The target is a thioredoxin-like fold domain-containing protein from Archaea, and the binder is a small designed protein.

Target sequence: MPPTEIKLVKELGYERIECTCGMAVLSKDPTPEITATVKKIAVEEGAKFSIIDTSVHPEVIKKYNIRELPAVIIGKNTYSIDENILRSAIRKEKA

Starting binder sequence: SRRYHIQVLGFLKRVADALGDRVNMLDRERYARDMREIRRLLRRSERALKRRSPAAKRLLRRAIDRIESLVRKIRRDHGPNLRIFFQVNNFDNQ

Predicted complex (target, then binder):
Amino acid sequence: MPPTEIKLVKELGYERIECTCGMAVLSKDPTPEITATVKKIAVEEGAKFSIIDTSVHPEVIKKYNIRELPAVIIGKNTYSIDENILRSAIRKEKA
Amino acid sequence: SRRYHIQVLGFLKRVADALGDRVNMLDRERYARDMREIRRLLRRSERALKRRSPAAKRLLRRAIDRIESLVRKIRRDHGPNLRIFFQVNNFDNQ
């Protein structure tokens, strides 16, 4: 049985590192405190944490009828960032 | 050339710092060994460059390979959900 997954949906920026010798492009999290909070909840509740960058996957907003970002997807439902709601939702999904 | 290799070292240090921030955000423990190895190779590369050692190019190549490997691992683990791209130009010709 696959582990319960909690997906943090937010818009990320990016960091570009350039020189004549090469280039790197990396997603950049504008609100790392939010990410850390959701990740902590996921670890403590035994859920798999992932992030979805809406600048890469804008279709997720319509698919899950997300009205505000950041949002959290657990199962087929979306939630705001609220510790008690997220813990309850994870526990319900695991049952 | 030594000038080019010094530029590559500086670039790789910046990339390693940026990668370190992302692995800490995603899963510090999962990628800790990779980050330690990359940083170790960069320190060795820097010392070799300062000594004008012919080993400098080989050490830089190894650092590039380890960064590329880490990037591929992160892509496998987190899929296309994030932007992560890394490339060094013309390294073997210098």

Nothing here was measured at the bench: the structures and the effects of every mutation are computed predictions.

Mutant 1: V15Y

The first mutation replaces Val15, in the binder's first helix, with tyrosine. In the starting design, Val15 lies against Ile17 and Ala24 of the target. V15Y is predicted to impair binding, so valine stays. Tyr15 keeps those neighbors and also reaches the target's Leu26, while the binder's Gln7 gains a hydrogen bond to Thr20. The added contacts do not explain the loss. One possibility is that the larger, partly polar ring suits this nonpolar spot less well than compact valine.

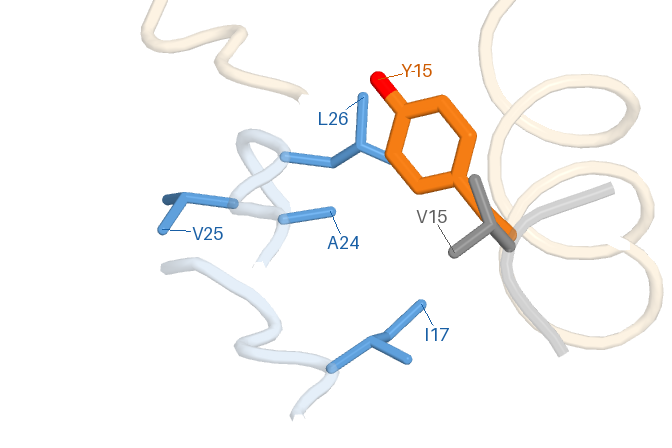
V15Y in close-up, with the old side chain in gray, the new one in orange and the target's Ile17, Ala24, Val25 and Leu26 in blue. Here and below, any dashes link polar atoms that lie close in one sampled model; the text follows the consensus of the predictions, so the two can differ.

Mutant 2: N90G

Asn90 sits in a loop near the binder's C-terminal end, where it makes no lasting contact with the target. The mutation to glycine removes its side chain. The prediction sees essentially no change, and N90G is not carried forward. Gly90 does not touch the target either, although the binder's Phe85 now also meets Val25. A residue that makes no contact probably has little to lose when it is trimmed.

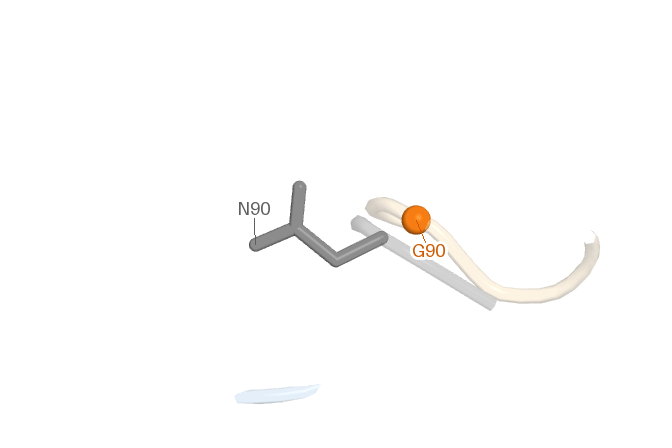
N90G in close-up; no target residue is close enough to be drawn.

Mutant 3: M25T

Met25 is in the loop after the first helix. Its side chain rests on Asp29 and Ile51 of the target, and its backbone hydrogen-bonds to Lys39. The mutation puts the shorter, more polar threonine here. M25T comes out level with the best design so far, which keeps its methionine. Thr25 only grazes Asp29, Thr35 and Lys39, and the backbone hydrogen bond is gone. Methionine's contacts therefore seem to add little to the predicted binding.

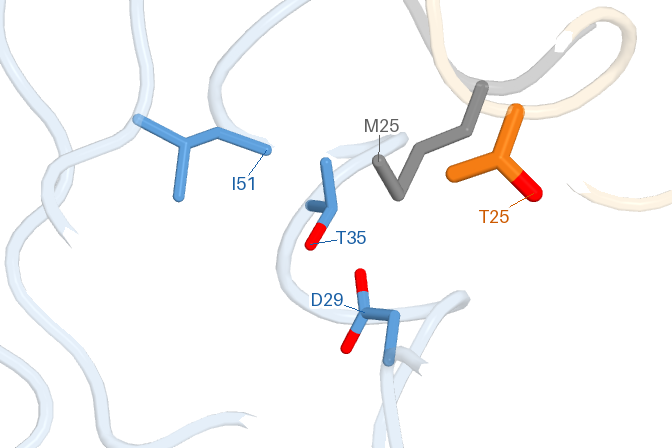
M25T in close-up, with the target's Asp29, Thr35 and Ile51.

Mutant 4: P80G

Pro80 lies in the loop leading to the binder's strand, and its backbone hydrogen-bonds to the target's His57. The mutation is to glycine. P80G is predicted to improve binding and becomes part of the best design so far. Gly80 keeps the hydrogen bond to His57. Elsewhere, Phe85 gains contact with Val25, while the backbone of the binder's Leu26 loses its hydrogen bond to Lys39. Glycine is smaller and more flexible than proline, which may let the loop settle more easily, though the contacts alone do not prove it.

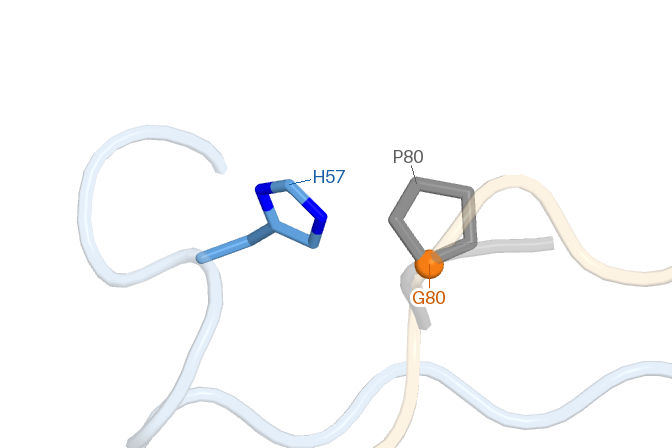
P80G in close-up, with the target's His57.

Mutant 5: M25W

The next mutation returns to position 25, this time with a large aromatic residue. In the best design so far, Met25 touches Asp29 and Thr35, and its backbone hydrogen-bonds to Lys39. M25W comes out behind in the prediction, and methionine stays. Trp25 reaches Leu12, Asp29, Thr35 and Ile51 and hydrogen-bonds to Asp29, yet the backbone hydrogen bonds from positions 24 and 25 to Lys39 disappear. Since small threonine was tolerated here, tryptophan's bulk is a plausible culprit.

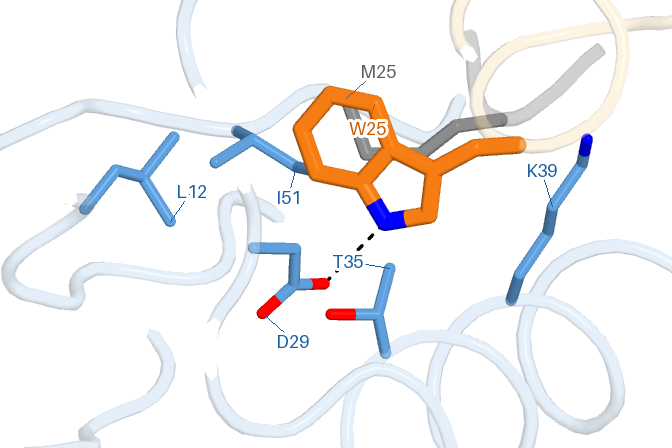
M25W in close-up, with the target's Leu12, Asp29, Thr35, Lys39 and Ile51.

Mutant 6: L26W

The binder's Leu26, next along the same loop, sits at the edge of contact with Lys39, Phe49 and Ile51. The mutation enlarges it to tryptophan. L26W is predicted to impair binding and is set aside. The backbone of Trp26 does hydrogen-bond to Lys39, but the binder's Arg83 gives up its contacts with Ser27 and Val56 and turns up against Tyr14 instead. The wide ring may be too large for this spot.

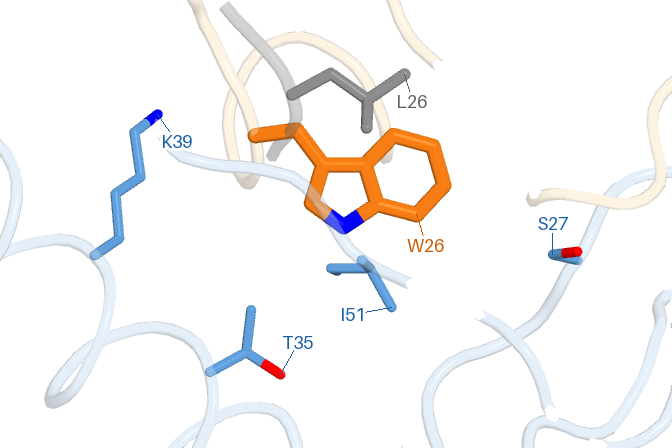
L26W in close-up, with the target's Ser27, Thr35, Lys39 and Ile51.

Mutant 7: D27I

Asp27 follows in the loop, with only slight contact with the target's Lys39. The mutation swaps its negative charge for a nonpolar side chain. In the prediction, D27I comes out behind the best design so far, which keeps aspartate. Ile27 also stays near Lys39. The binder gains hydrogen bonds from the Leu26 backbone to Lys39 and from Asn81 to His57, while Phe85 loses Val25. A likely reason for the result is the loss of a negative charge close to a positive one.

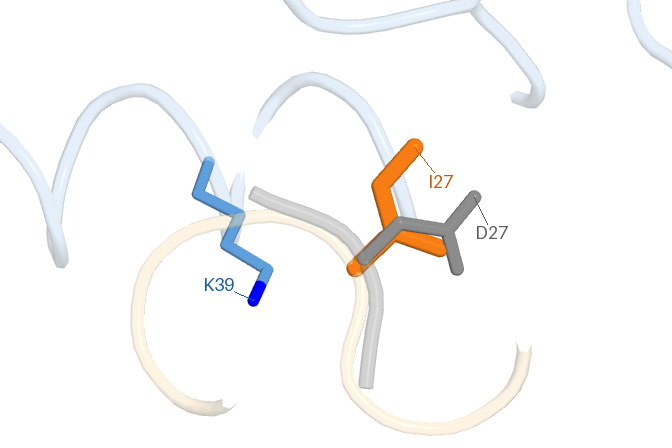
D27I in close-up, with the target's Lys39.

Mutant 8: A18L

Ala18 is on the first helix, one turn beyond Val15, and just reaches Glu15, Ile17 and Leu26 of the target. The mutation extends it to leucine. A18L is predicted to impair binding severely, so alanine remains. Leu18 makes fuller contact with all three neighbors, but Val15 loses Ile17 and Ala24, and Arg14 loses its hydrogen bond to the backbone of Glu18. A nonpolar side chain beside charged Glu15 may be a poor match, though this hardly accounts for so large a drop.

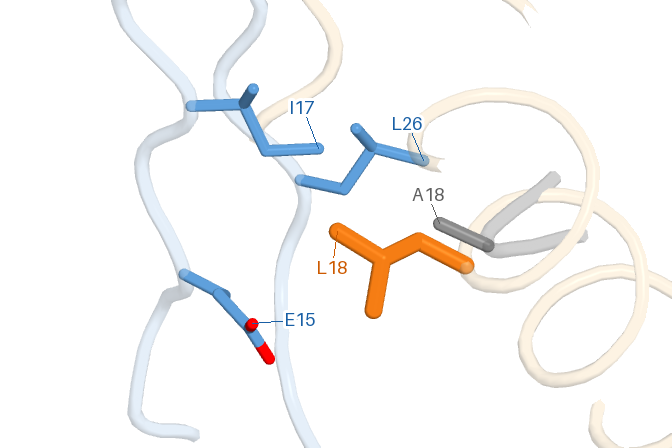
A18L in close-up, with the target's Glu15, Ile17 and Leu26.

Mutant 9: L26D

Position 26 now receives a negative charge in place of leucine, whose light contacts are with Lys39, Phe49 and Ile51. L26D falls far behind in the prediction, and leucine is retained. Asp26 keeps only a slight contact with Lys39. The binder's Arg22 also loses its salt bridge with Glu15 and its hydrogen bond to the backbone of Ser27. Near nonpolar Phe49 and Ile51, a charged side chain is probably a poor substitute for a greasy one.

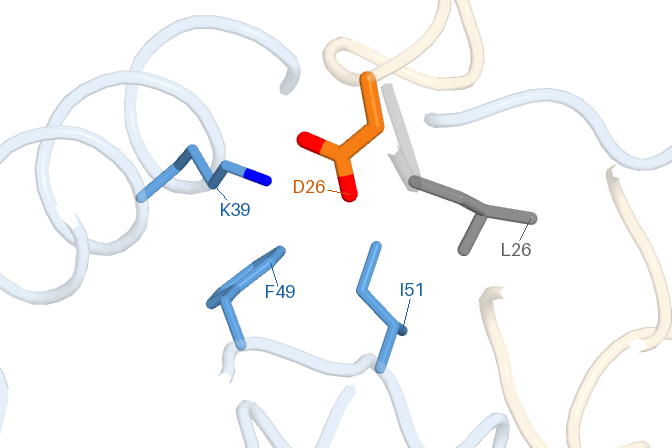
L26D in close-up, with the target's Lys39, Phe49 and Ile51.

Mutant 10: R22P

Arg22, at the start of the loop after the first helix, looks well engaged: it forms a salt bridge with Glu15, lies against Leu26 and hydrogen-bonds to the backbone of Ser27. The mutation is to proline. R22P is predicted to improve binding and joins P80G in the best design so far. Pro22 has only slight contact with Ser27. Nearby, Asp21 now meets Lys28 and hydrogen-bonds to the backbone of Asp29, and the binder's Leu19 reaches the target's Leu26. Arg14, however, loses its hydrogen bond to the backbone of Glu18. The contacts do not settle why the exchange pays.

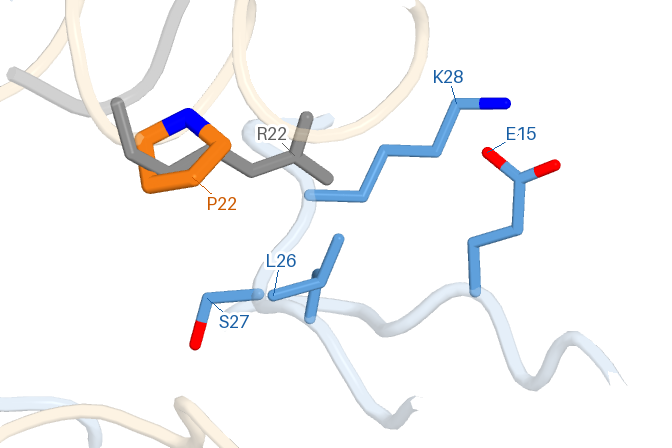
R22P in close-up, with the target's Glu15, Leu26, Ser27 and Lys28.

Mutant 11: P22L

The mutation tests leucine in place of the new Pro22, which lightly touches Ser27. P22L is predicted to bind about as well as the best design so far, and proline is kept. Leu22 sits more firmly on Ser27, and Arg14 regains its hydrogen bond to the backbone of Glu18, but Asp21 loses its contacts with Lys28 and Asp29. Either nonpolar residue seems acceptable here, which suggests that proline itself is not essential.

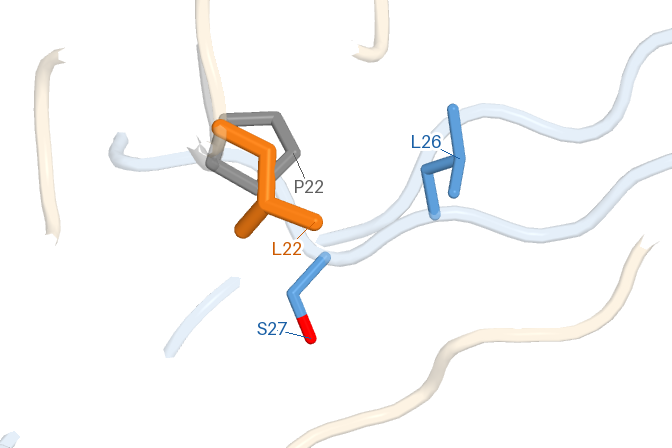
P22L in close-up, with the target's Leu26 and Ser27.

Mutant 12: F11V

Phe11, in the first helix, spreads over Ile17, Cys19, Cys21, Gly22 and Met23 of the target. The mutation shortens it to valine. F11V comes out behind in the prediction, and phenylalanine stays. Val11 still touches Cys19 and Cys21 but no longer reaches Ile17, Gly22 or Met23. The binder's Val23 gains contact with Leu12 and Ser27, evidently without making up the difference. The smaller side chain probably covers too little of this largely nonpolar surface.

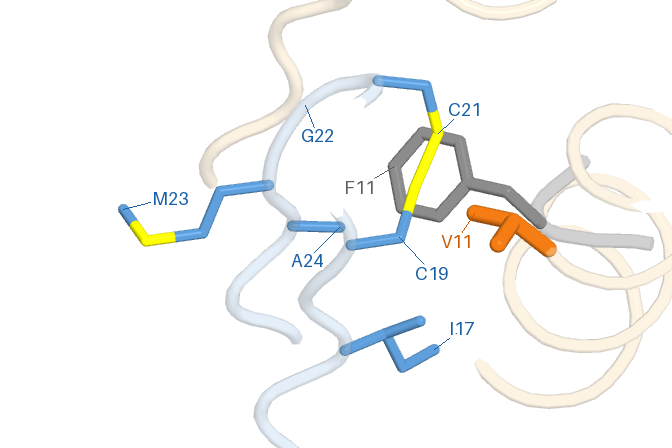
F11V in close-up, with the target's Ile17, Cys19, Cys21, Gly22, Met23 and Ala24.

Mutant 13: A18E

Position 18 is tried again, with glutamate replacing the alanine that skims Glu15, Ile17 and Leu26. A18E makes no real difference in the prediction, and alanine is kept. Glu18 of the binder lies against Glu15 and Ile17 and forms a salt bridge with Lys28, while Val15 loses Ala24. The attraction to Lys28 may offset the repulsion from Glu15, whose charge is the same.

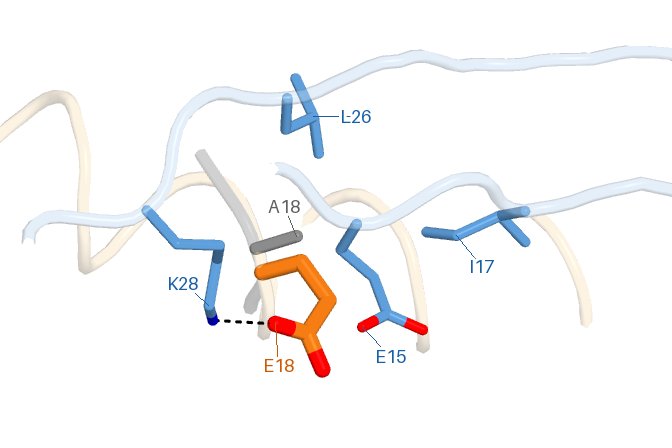
A18E in close-up, with the target's Glu15, Ile17, Leu26 and Lys28.

Mutant 14: L82G

Leu82 sits just before the binder's strand, with its side chain against Ser27. The mutation to glycine removes that side chain. L82G is predicted to impair binding, so leucine stays. Gly82 has no lasting contact with the target, and neighboring Arg83 loses its backbone hydrogen bonds to Ser27 and its contact with Val25. Without a side chain to rest on the target, this stretch may be held less firmly.

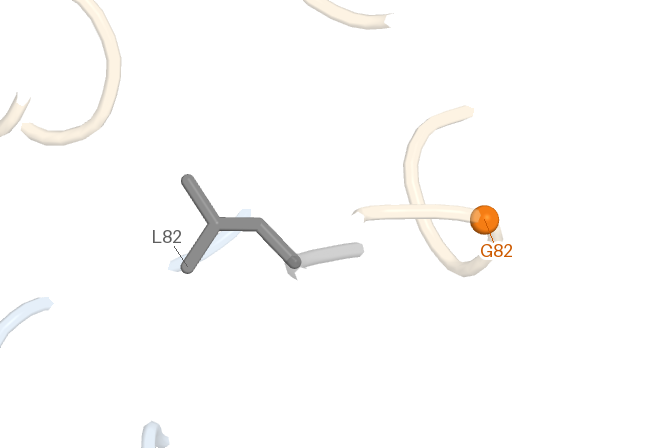
L82G in close-up, with the old binder laid onto the new pose; no target residue is close enough to be drawn.

Mutant 15: L82I

Here the same leucine, resting on Ser27, becomes isoleucine, which is equally nonpolar but branched differently. L82I comes out ahead in the prediction and is carried forward with P80G and R22P. Ile82 touches Leu12 as well as Ser27. The binder's Val23 also reaches Leu12, and Gln7 hydrogen-bonds to Thr20, while Asp21 loses Lys28 and Asp29. The added nonpolar contact with Leu12 is a likely contributor.

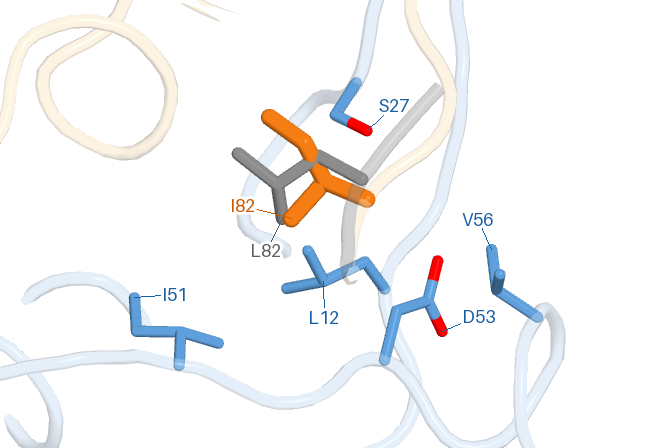
L82I in close-up, with the target's Leu12, Ser27, Ile51, Asp53 and Val56.

Mutant 16: N81I

Asn81, beside Ile82, touches Ile52 and His57, hydrogen-bonds to His57, and pairs backbone to backbone with Asp53. The mutation is to isoleucine. N81I is predicted to impair binding, and asparagine stays. Ile81 rests on Ile51 and His57, but the hydrogen bonds to His57 and Asp53 are lost. A nonpolar side chain cannot replace asparagine's polar contact with His57, which probably contributes to the loss.

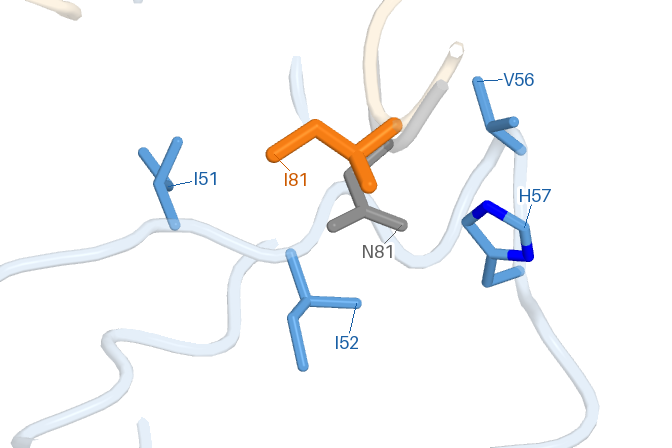
N81I in close-up, with the target's Ile51, Ile52, Val56 and His57.

The final design

The best design overall carries P80G, R22P and L82I, and is predicted to bind far better than the starting design.

Final binder sequence: SRRYHIQVLGFLKRVADALGDPVNMLDRERYARDMREIRRLLRRSERALKRRSPAAKRLLRRAIDRIESLVRKIRRDHGGNIRIFFQVNNFDNQ

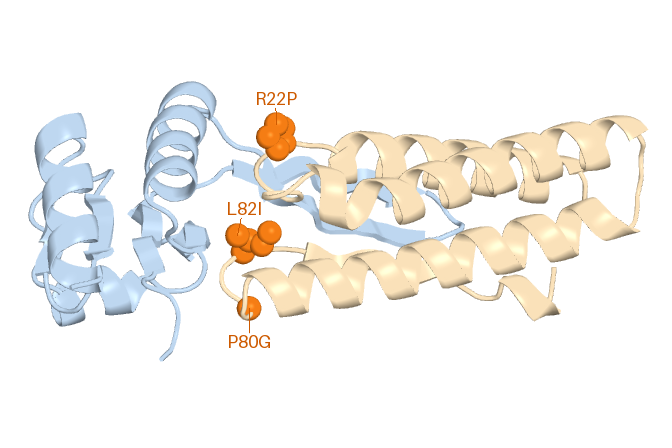
The whole final complex, with the target in pale blue, the binder in pale orange and the side chains that differ from the start as orange spheres.

What this target wants from a binder

The predictions favor a large aromatic residue at position 11, over the surface formed by Ile17, Cys19, Cys21 and Met23, and a compact nonpolar one at 15. Position 82 needs a nonpolar side chain against Ser27 and Leu12, with isoleucine preferred to leucine and glycine a poor choice. Position 81 favors asparagine, which can hydrogen-bond to His57. Glycine suits position 80, where the backbone meets His57.

In the modelled complex, the binder's strand also pairs through its backbone with Cys21, Met23 and Val25, though no mutation tested that strand directly.

Around the loop after the first helix, the predictions advise restraint. Avoid tryptophan at 25 and 26, a negative charge at 26, and loss of the negative charge at 27 near Lys39. At 18, keep alanine or glutamate rather than leucine. At 22, proline is favored over arginine and leucine does about as well, a reminder that a residue rich in contacts is not always the one the prediction prefers.